Engineer: Our target is the ATP-binding domain of the human RNA helicase DDX19A. The site is a mostly helical surface with adjoining loops and strands, and the binder is a 65-residue minibinder.

Target sequence: MMLAEPPQNLIAQSQSGTGKTAAFVLAMLSRVEPSDRYPQCLCLSPTYELALQTGKVIEQMGKFYPELKLAYAVRGNKLERGQKISEQIVIGTPGTVLDWCSKLKFIDPKKIKVFVLDEADVMIATQGHQDQSIRIQRMLPRNCQMLLFSATFEDSVWKFAQKVVPDPNVI

Starting binder: SEAAKKAAKRLLRAAEILLELLARKIARKVRREKSPKKRKEKRKKYQQAIDHFKDFLAQYDRENQ

Computed backbone of the complex, before any changes:
Amino acid sequence: MMLAEPPQNLIAQSQSGTGKTAAFVLAMLSRVEPSDRYPQCLCLSPTYELALQTGKVIEQMGKFYPELKLAYAVRGNKLERGQKISEQIVIGTPGTVLDWCSKLKFIDPKKIKVFVLDEADVMIATQGHQDQSIRIQRMLPRNCQMLLFSATFEDSVWKFAQKVVPDPNVI
Amino acid sequence: SEAAKKAAKRLLRAAEILLELLARKIARKVRREKSPKKRKEKRKKYQQAIDHFKDFLAQYDRENQ
Repeated sequence: MMLAEPPQNLIAQSQSGTGKTAAFVLAMLSRVEPSDRYPQCLCLSPTYELALQTGKVIEQMGKFYPELKLAYAVRGNKLERGQKISEQIVIGTPGTVLDWCSKLKFIDPKKIKVFVLDEADVMIATQGHQDQSIRIQRMLPRNCQMLLFSATFEDSVWKFAQKVVPDPNVI
Repeated sequence: SEAAKKAAKRLLRAAEILLELLARKIARKVRREKSPKKRKEKRKKYQQAIDHFKDFLAQYDRENQ
């Protein structure tokens, strides 16, 4: 399933909690090369607060994993012009991550191996986030593993998930 | 709900499979370290990380039963 070659994409129904985060952290760690000091995994959260909350869980899970670093693409985290991100995992909100990929070029989207879209039902309820998330996804390489999580899957959420995640395993 | 419990169980199983994949990747990284002293240190550090992931999954299993 997630172990297949190429890695299988996933759409999953899940309430918030450590189980969902554990699954996608292990998927990211399975594909990341920590000695390559550039972003290789992107995680989108719908809000600043949820990005920080999920980021803390990622840090706690990965605290003993050698060389792994997490960067936060959220409002208020200003990077200097020309600064290179060496952290292998980036978590943030759609607008900031999109800017880091497109305008500011802090992230090379063609080097991303795993893309996680968390809280998709909350994501589409926030003005602008659906479009921004799709724009990020369109920049990623075809072999990037795509993972989407949502607590609910009303028709609008399902249509969004299908635009983001091609050929998914659905659980 | 029953649907939510079923989804949580499937995610747990997926996470367990991913942990096995990660453990095999780690074993390869440890074997590639040529220095016996550094290899032993690397093995200890990664084993701590694997044990920590197992504790996370065990806690998740308890919280969703």

Analyst: All structures and outcomes here are computed predictions, so experiments could disagree. At the start, the binder's first helix lies along target A23, L26 and S30, while its second meets target M61, F64 and Y65. Each variant is compared with the parent, the best design so far.

Engineer: What happens with binder mutations L21->I, F53->L and F56->E together?

Analyst: The variant ranks far worse. I21 keeps leucine's contacts, but in the second helix L53 loses target L26, L29 and Y65, while E56 leaves target T18 and only grazes M61. Lost aromatic packing is the likely cause, though no single mutation can be blamed.

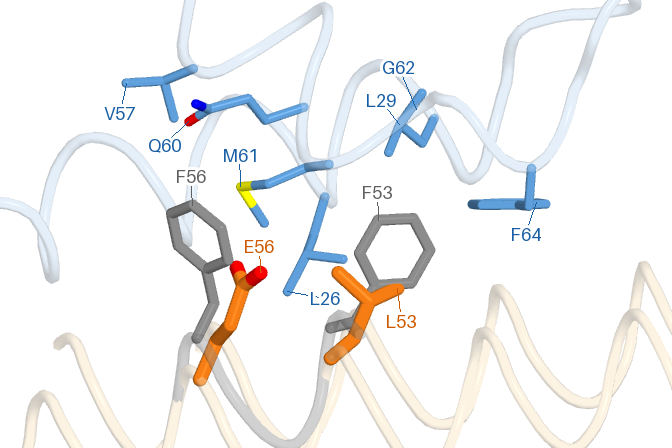
F53->L and F56->E near target L26, L29 and M61, with old side chains gray, new ones orange and target residues blue. Dashes in these pictures mark polar contacts in a single prediction; the text goes by what most predictions agree on, which may be fewer bonds.

Engineer: And F53->W alone?

Analyst: Predicted affinity is about the same. Tryptophan still meets target L29 and Y65, loses L26, and hydrogen-bonds to the backbone of target M61. The gain and loss may offset each other.

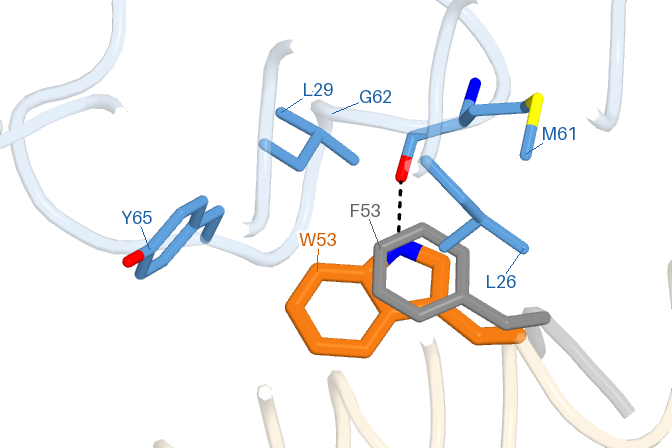
F53->W beside target L26, L29, M61 and Y65.

Engineer: What about L21->K, in the first helix?

Analyst: It ranks about level with the parent. Leucine rests against target L3 and S30, whereas lysine forms a salt bridge with target E5. This position seems to accept either chemistry.

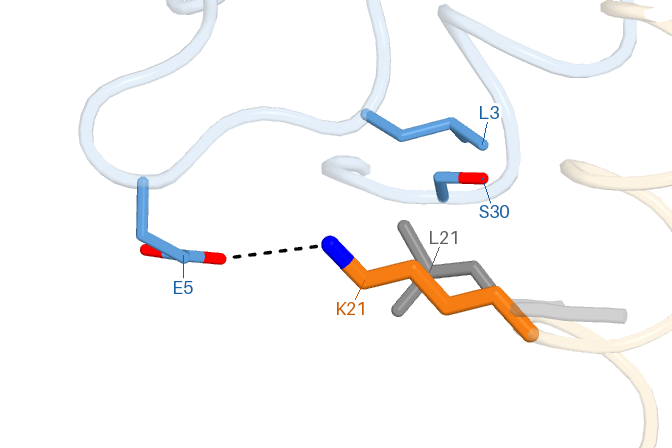
L21->K with target L3, E5 and S30.

Engineer: How does Y60->D fare, late in the second helix?

Analyst: Expected binding hardly changes. Tyrosine lies against target G19; aspartate hydrogen-bonds to that residue's backbone and to target T18. Polar bonds apparently can stand in for the ring.

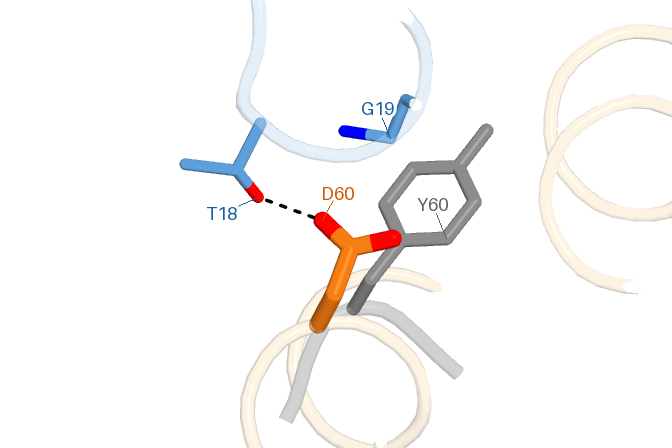
Y60->D beside target T18 and G19.

Engineer: And A49->G, in the same helix?

Analyst: The ranking is essentially unchanged. Alanine touches target F64 and Y65, while glycine only brushes F64. Binder I26 and K29 pick up contacts with those rings, perhaps compensating for the missing methyl group.

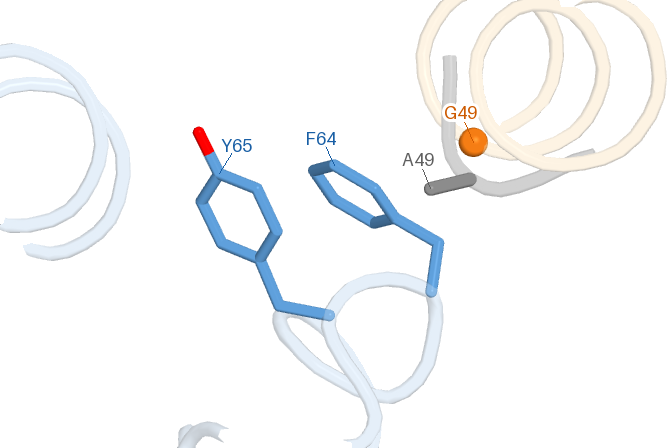
A49->G next to target F64 and Y65.

Engineer: What does A15->M do?

Analyst: This variant is expected to be a stronger binder and becomes the parent. From the first helix, alanine reaches only target A23, but methionine spans A22, A23 and L26. Its long, flexible, nonpolar side chain probably fills space left open against the target helix.

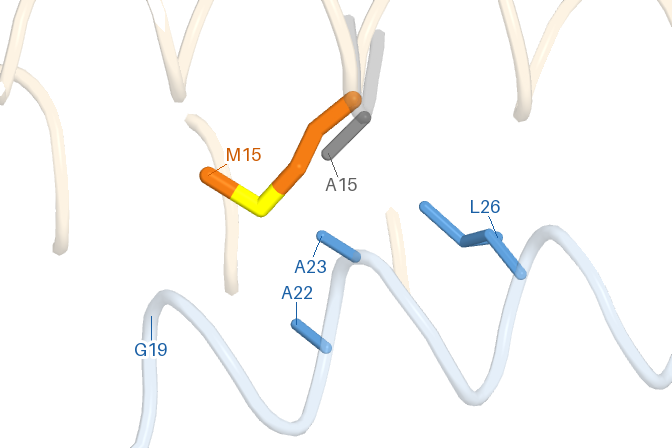
A15->M with target A22, A23 and L26.

Engineer: How about R24->I, K25->R and I26->L, consecutive positions in the first helix?

Analyst: Predicted affinity is much lower. I24 loses arginine's faint contact with target L3, and L26 stays against target Y65. R25 keeps lysine's hydrogen bonds to the target backbone at L29 and V32, adding another at S30 and a salt bridge with E33. Binder Y46 loses target Y65, but the contacts do not readily explain so large a drop.

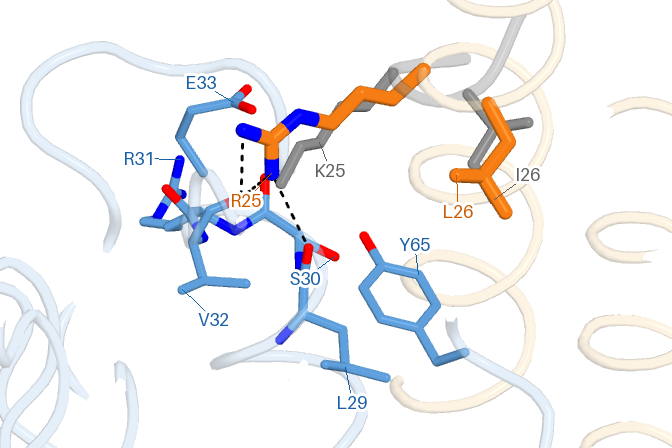
K25->R and I26->L near target L29, V32, E33 and Y65.

Engineer: And nearby L22->M?

Analyst: It ranks about the same. Methionine retains leucine's contacts with target L29 and Y65 and adds L26 and S30. Leucine may already fill this spot adequately.

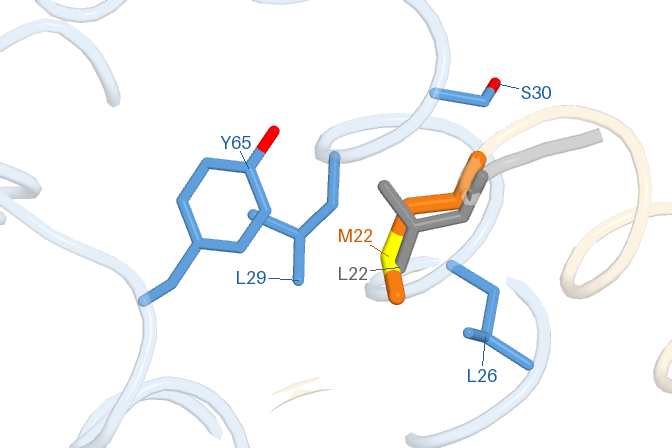
L22->M among target L26, L29, S30 and Y65.

Engineer: What about R24->M by itself?

Analyst: A weaker binder is expected. Arginine only grazes target L3, and methionine has no lasting contact. Elsewhere, binder F56 loses target T18 and G19. Both variants with a nonpolar residue here rank worse, so arginine may help indirectly, through charge or helix stability.

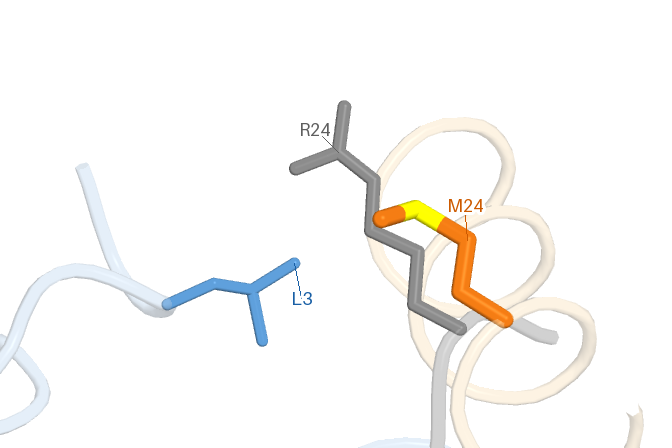
R24->M with target L3.

Engineer: Suppose we combine R10->L, K25->L and Y46->M?

Analyst: That ranks far worse, and the binder cannot be placed reliably on the target. In the parent, R10 touches target I171, K25 bonds to the target backbone at L29 and V32, and Y46 meets target Y65 and P66. Leucine's side chain cannot donate lysine's hydrogen bonds, which may contribute, but the effects cannot be separated.

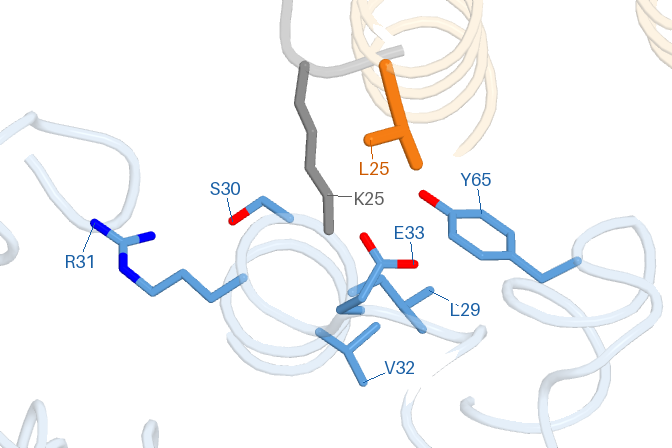
K25->L near target L29, S30 and V32.

Engineer: How does E20->L compare?

Analyst: Predicted affinity holds roughly steady. This first-helix glutamate touches target L3, while leucine finds no consistent partner, suggesting that the contact matters little.

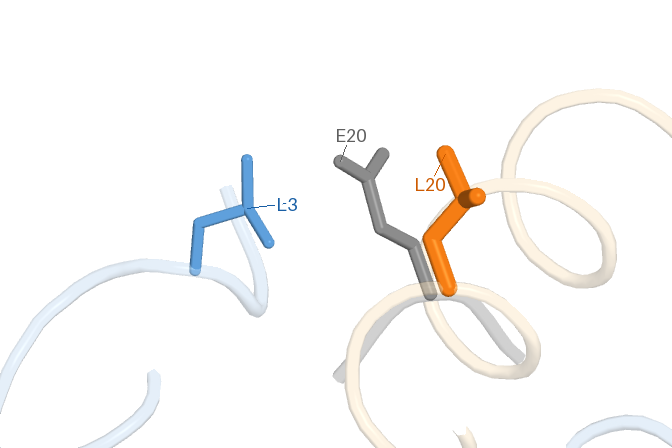
E20->L with target L3.

Engineer: And R10->K, earlier in that helix?

Analyst: It ranks alongside the parent. Lysine preserves both the positive charge and the contact with target I171, so either long, basic side chain appears to serve.

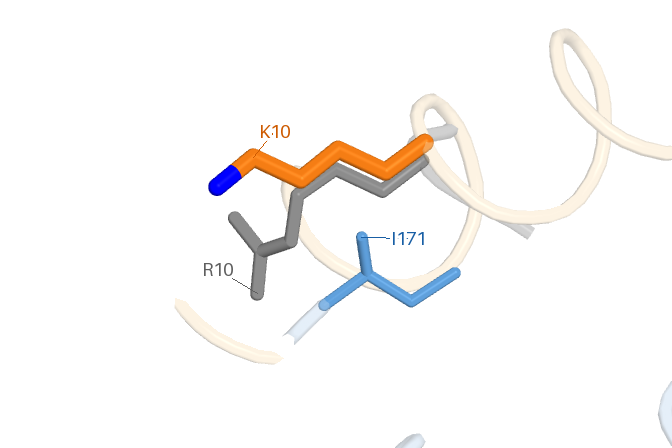
R10->K beside target I171.

Engineer: What comes of I17->L?

Analyst: Predicted affinity is lower. Isoleucine skims target M2 and L3 from the first helix, whereas leucine settles against M2. Meanwhile binder F56 loses target T18 and G19. The different branching may shift how the binder sits, though the local contacts give no clear reason.

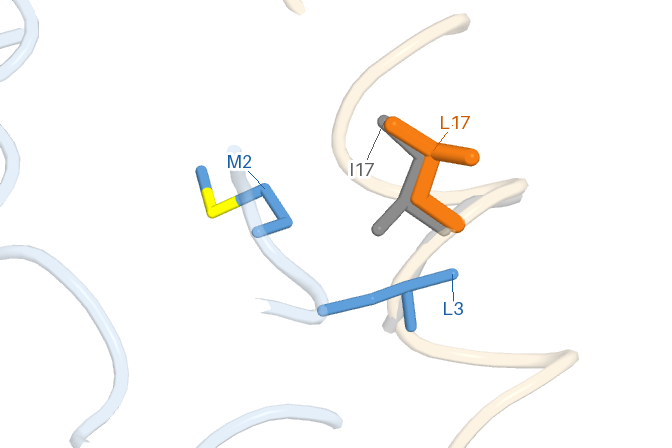
I17->L near target M2 and L3.

Engineer: What about L11->H?

Analyst: It is expected to be a much weaker binder. Leucine lies against target G19; histidine hydrogen-bonds to that backbone and touches target A23. Along the same helix, however, binder M15 loses target L26 and binder L18 loses target A27. Accommodating a rigid, polar ring may disturb packing worth more than the new bond.

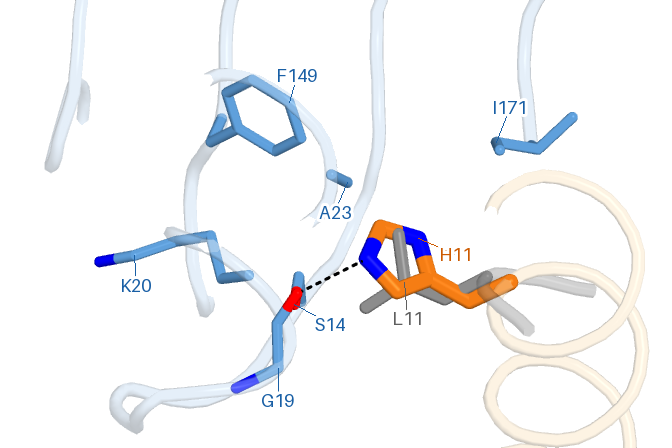
L11->H with target G19, K20 and A23.

Engineer: And I17->R, L21->K and K45->L together?

Analyst: The variant ranks slightly better, and all three mutations carry into the new parent. R17 leaves target M2 and L3 and just brushes N169. K21 gives up leucine's packing and sits near target R31, a like charge. In the second helix, L45 meets target F64 where lysine met P66. Leucine against an aromatic ring is plausibly favorable, but its share is not isolated.

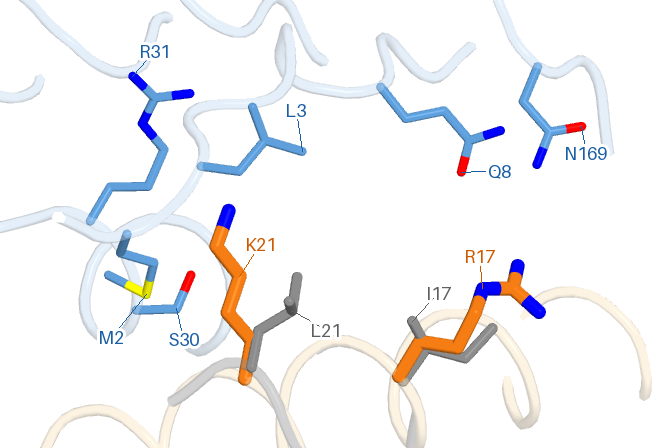
L21->K and I17->R near target L3, S30, R31 and N169.

Engineer: From there, what does L45->M do?

Analyst: Expected binding is about equal. Methionine keeps target F64 and also reaches P66, so either nonpolar side chain seems to suit this loop. The parent keeps leucine.

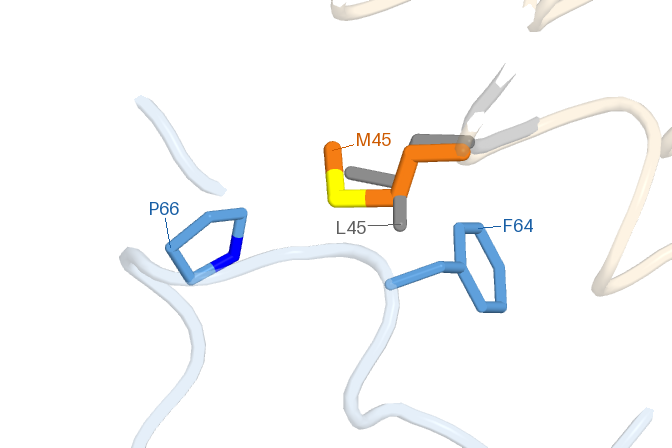
L45->M beside target F64 and P66.

Engineer: How about L11->F, A49->G and Y60->F?

Analyst: The combination ranks worse. F11 keeps target A23 and I171 and adds A12, G19, K20 and F149, but binder M15 loses target A22 and L26. G49 and F60 retain only faint contact with target F64 and G19, respectively. As with histidine, a ring at position 11 may unseat M15, though the other mutations could contribute.

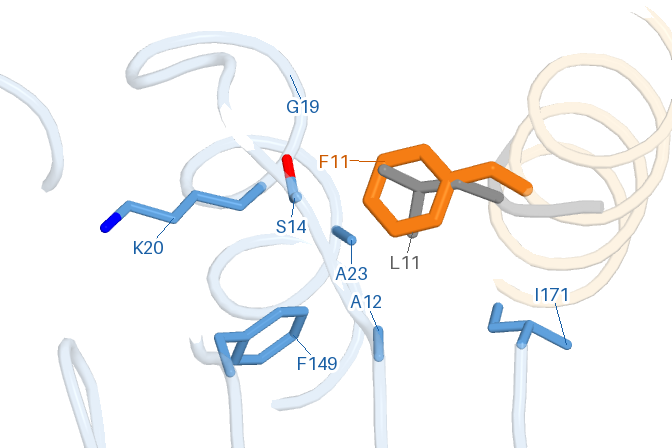
L11->F among target G19, K20, A23, F149 and I171.

Engineer: And A14->F, in the first helix?

Analyst: Predicted affinity is slightly higher, and the mutation is kept. Alanine scarcely reaches target I171, whereas phenylalanine rests on target L10, in a strand. Binder R10 also gains a hydrogen bond to the backbone of target V170. The ring probably helps by covering nonpolar surface beyond alanine's reach.

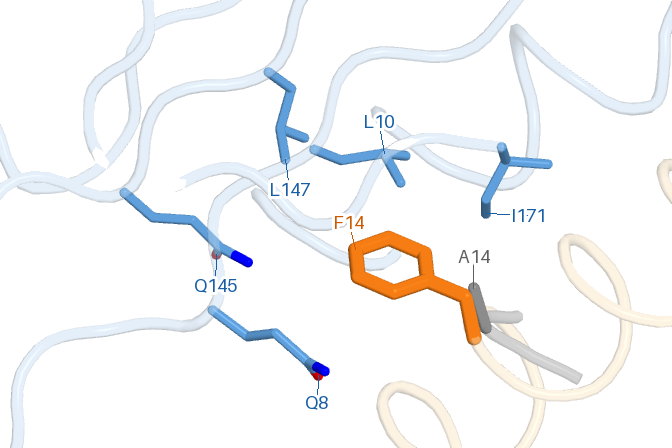
A14->F near target L10, L147 and I171.

Engineer: Which design is best overall?

Analyst: The one carrying A14->F, A15->M, I17->R, L21->K and K45->L. It ranks far better than the start, and its interface is predicted with confidence.

Final binder: SEAAKKAAKRLLRFMERLLEKLARKIARKVRREKSPKKRKEKRKLYQQAIDHFKDFLAQYDRENQ

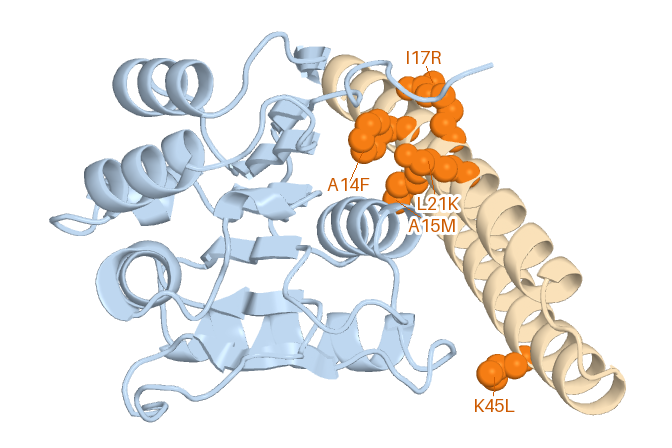
The final complex, with the target pale blue, the binder pale orange and side chains that differ from the start as orange spheres.

Engineer: So what does this target want from a binder?

Analyst: The predictions favor a nonpolar face spanning both helices. Methionine at binder position 15, against target A22, A23 and L26, gives the clearest single gain, and phenylalanine at 14 adds a little. Binder L11, L18 and L22 extend that face. On the second helix, they favor an aromatic at 53, probably also at 56, with Y46 and leucine or methionine at 45 covering the loop around target F64.

At the edges, they favor keeping binder K25, which bonds to the target backbone, and R24, despite its scant contact. Binder K29 pairs with target E33 but is never varied. Position 10 accepts lysine or arginine, while 20, 21 and 60 tolerate quite different chemistry.

The changes to avoid are histidine and possibly other rings at 11, leucine at 17, nonpolar residues at 24, and removing both rings at 53 and 56. Extra contacts alone do not ensure higher predicted affinity, especially when existing packing is lost.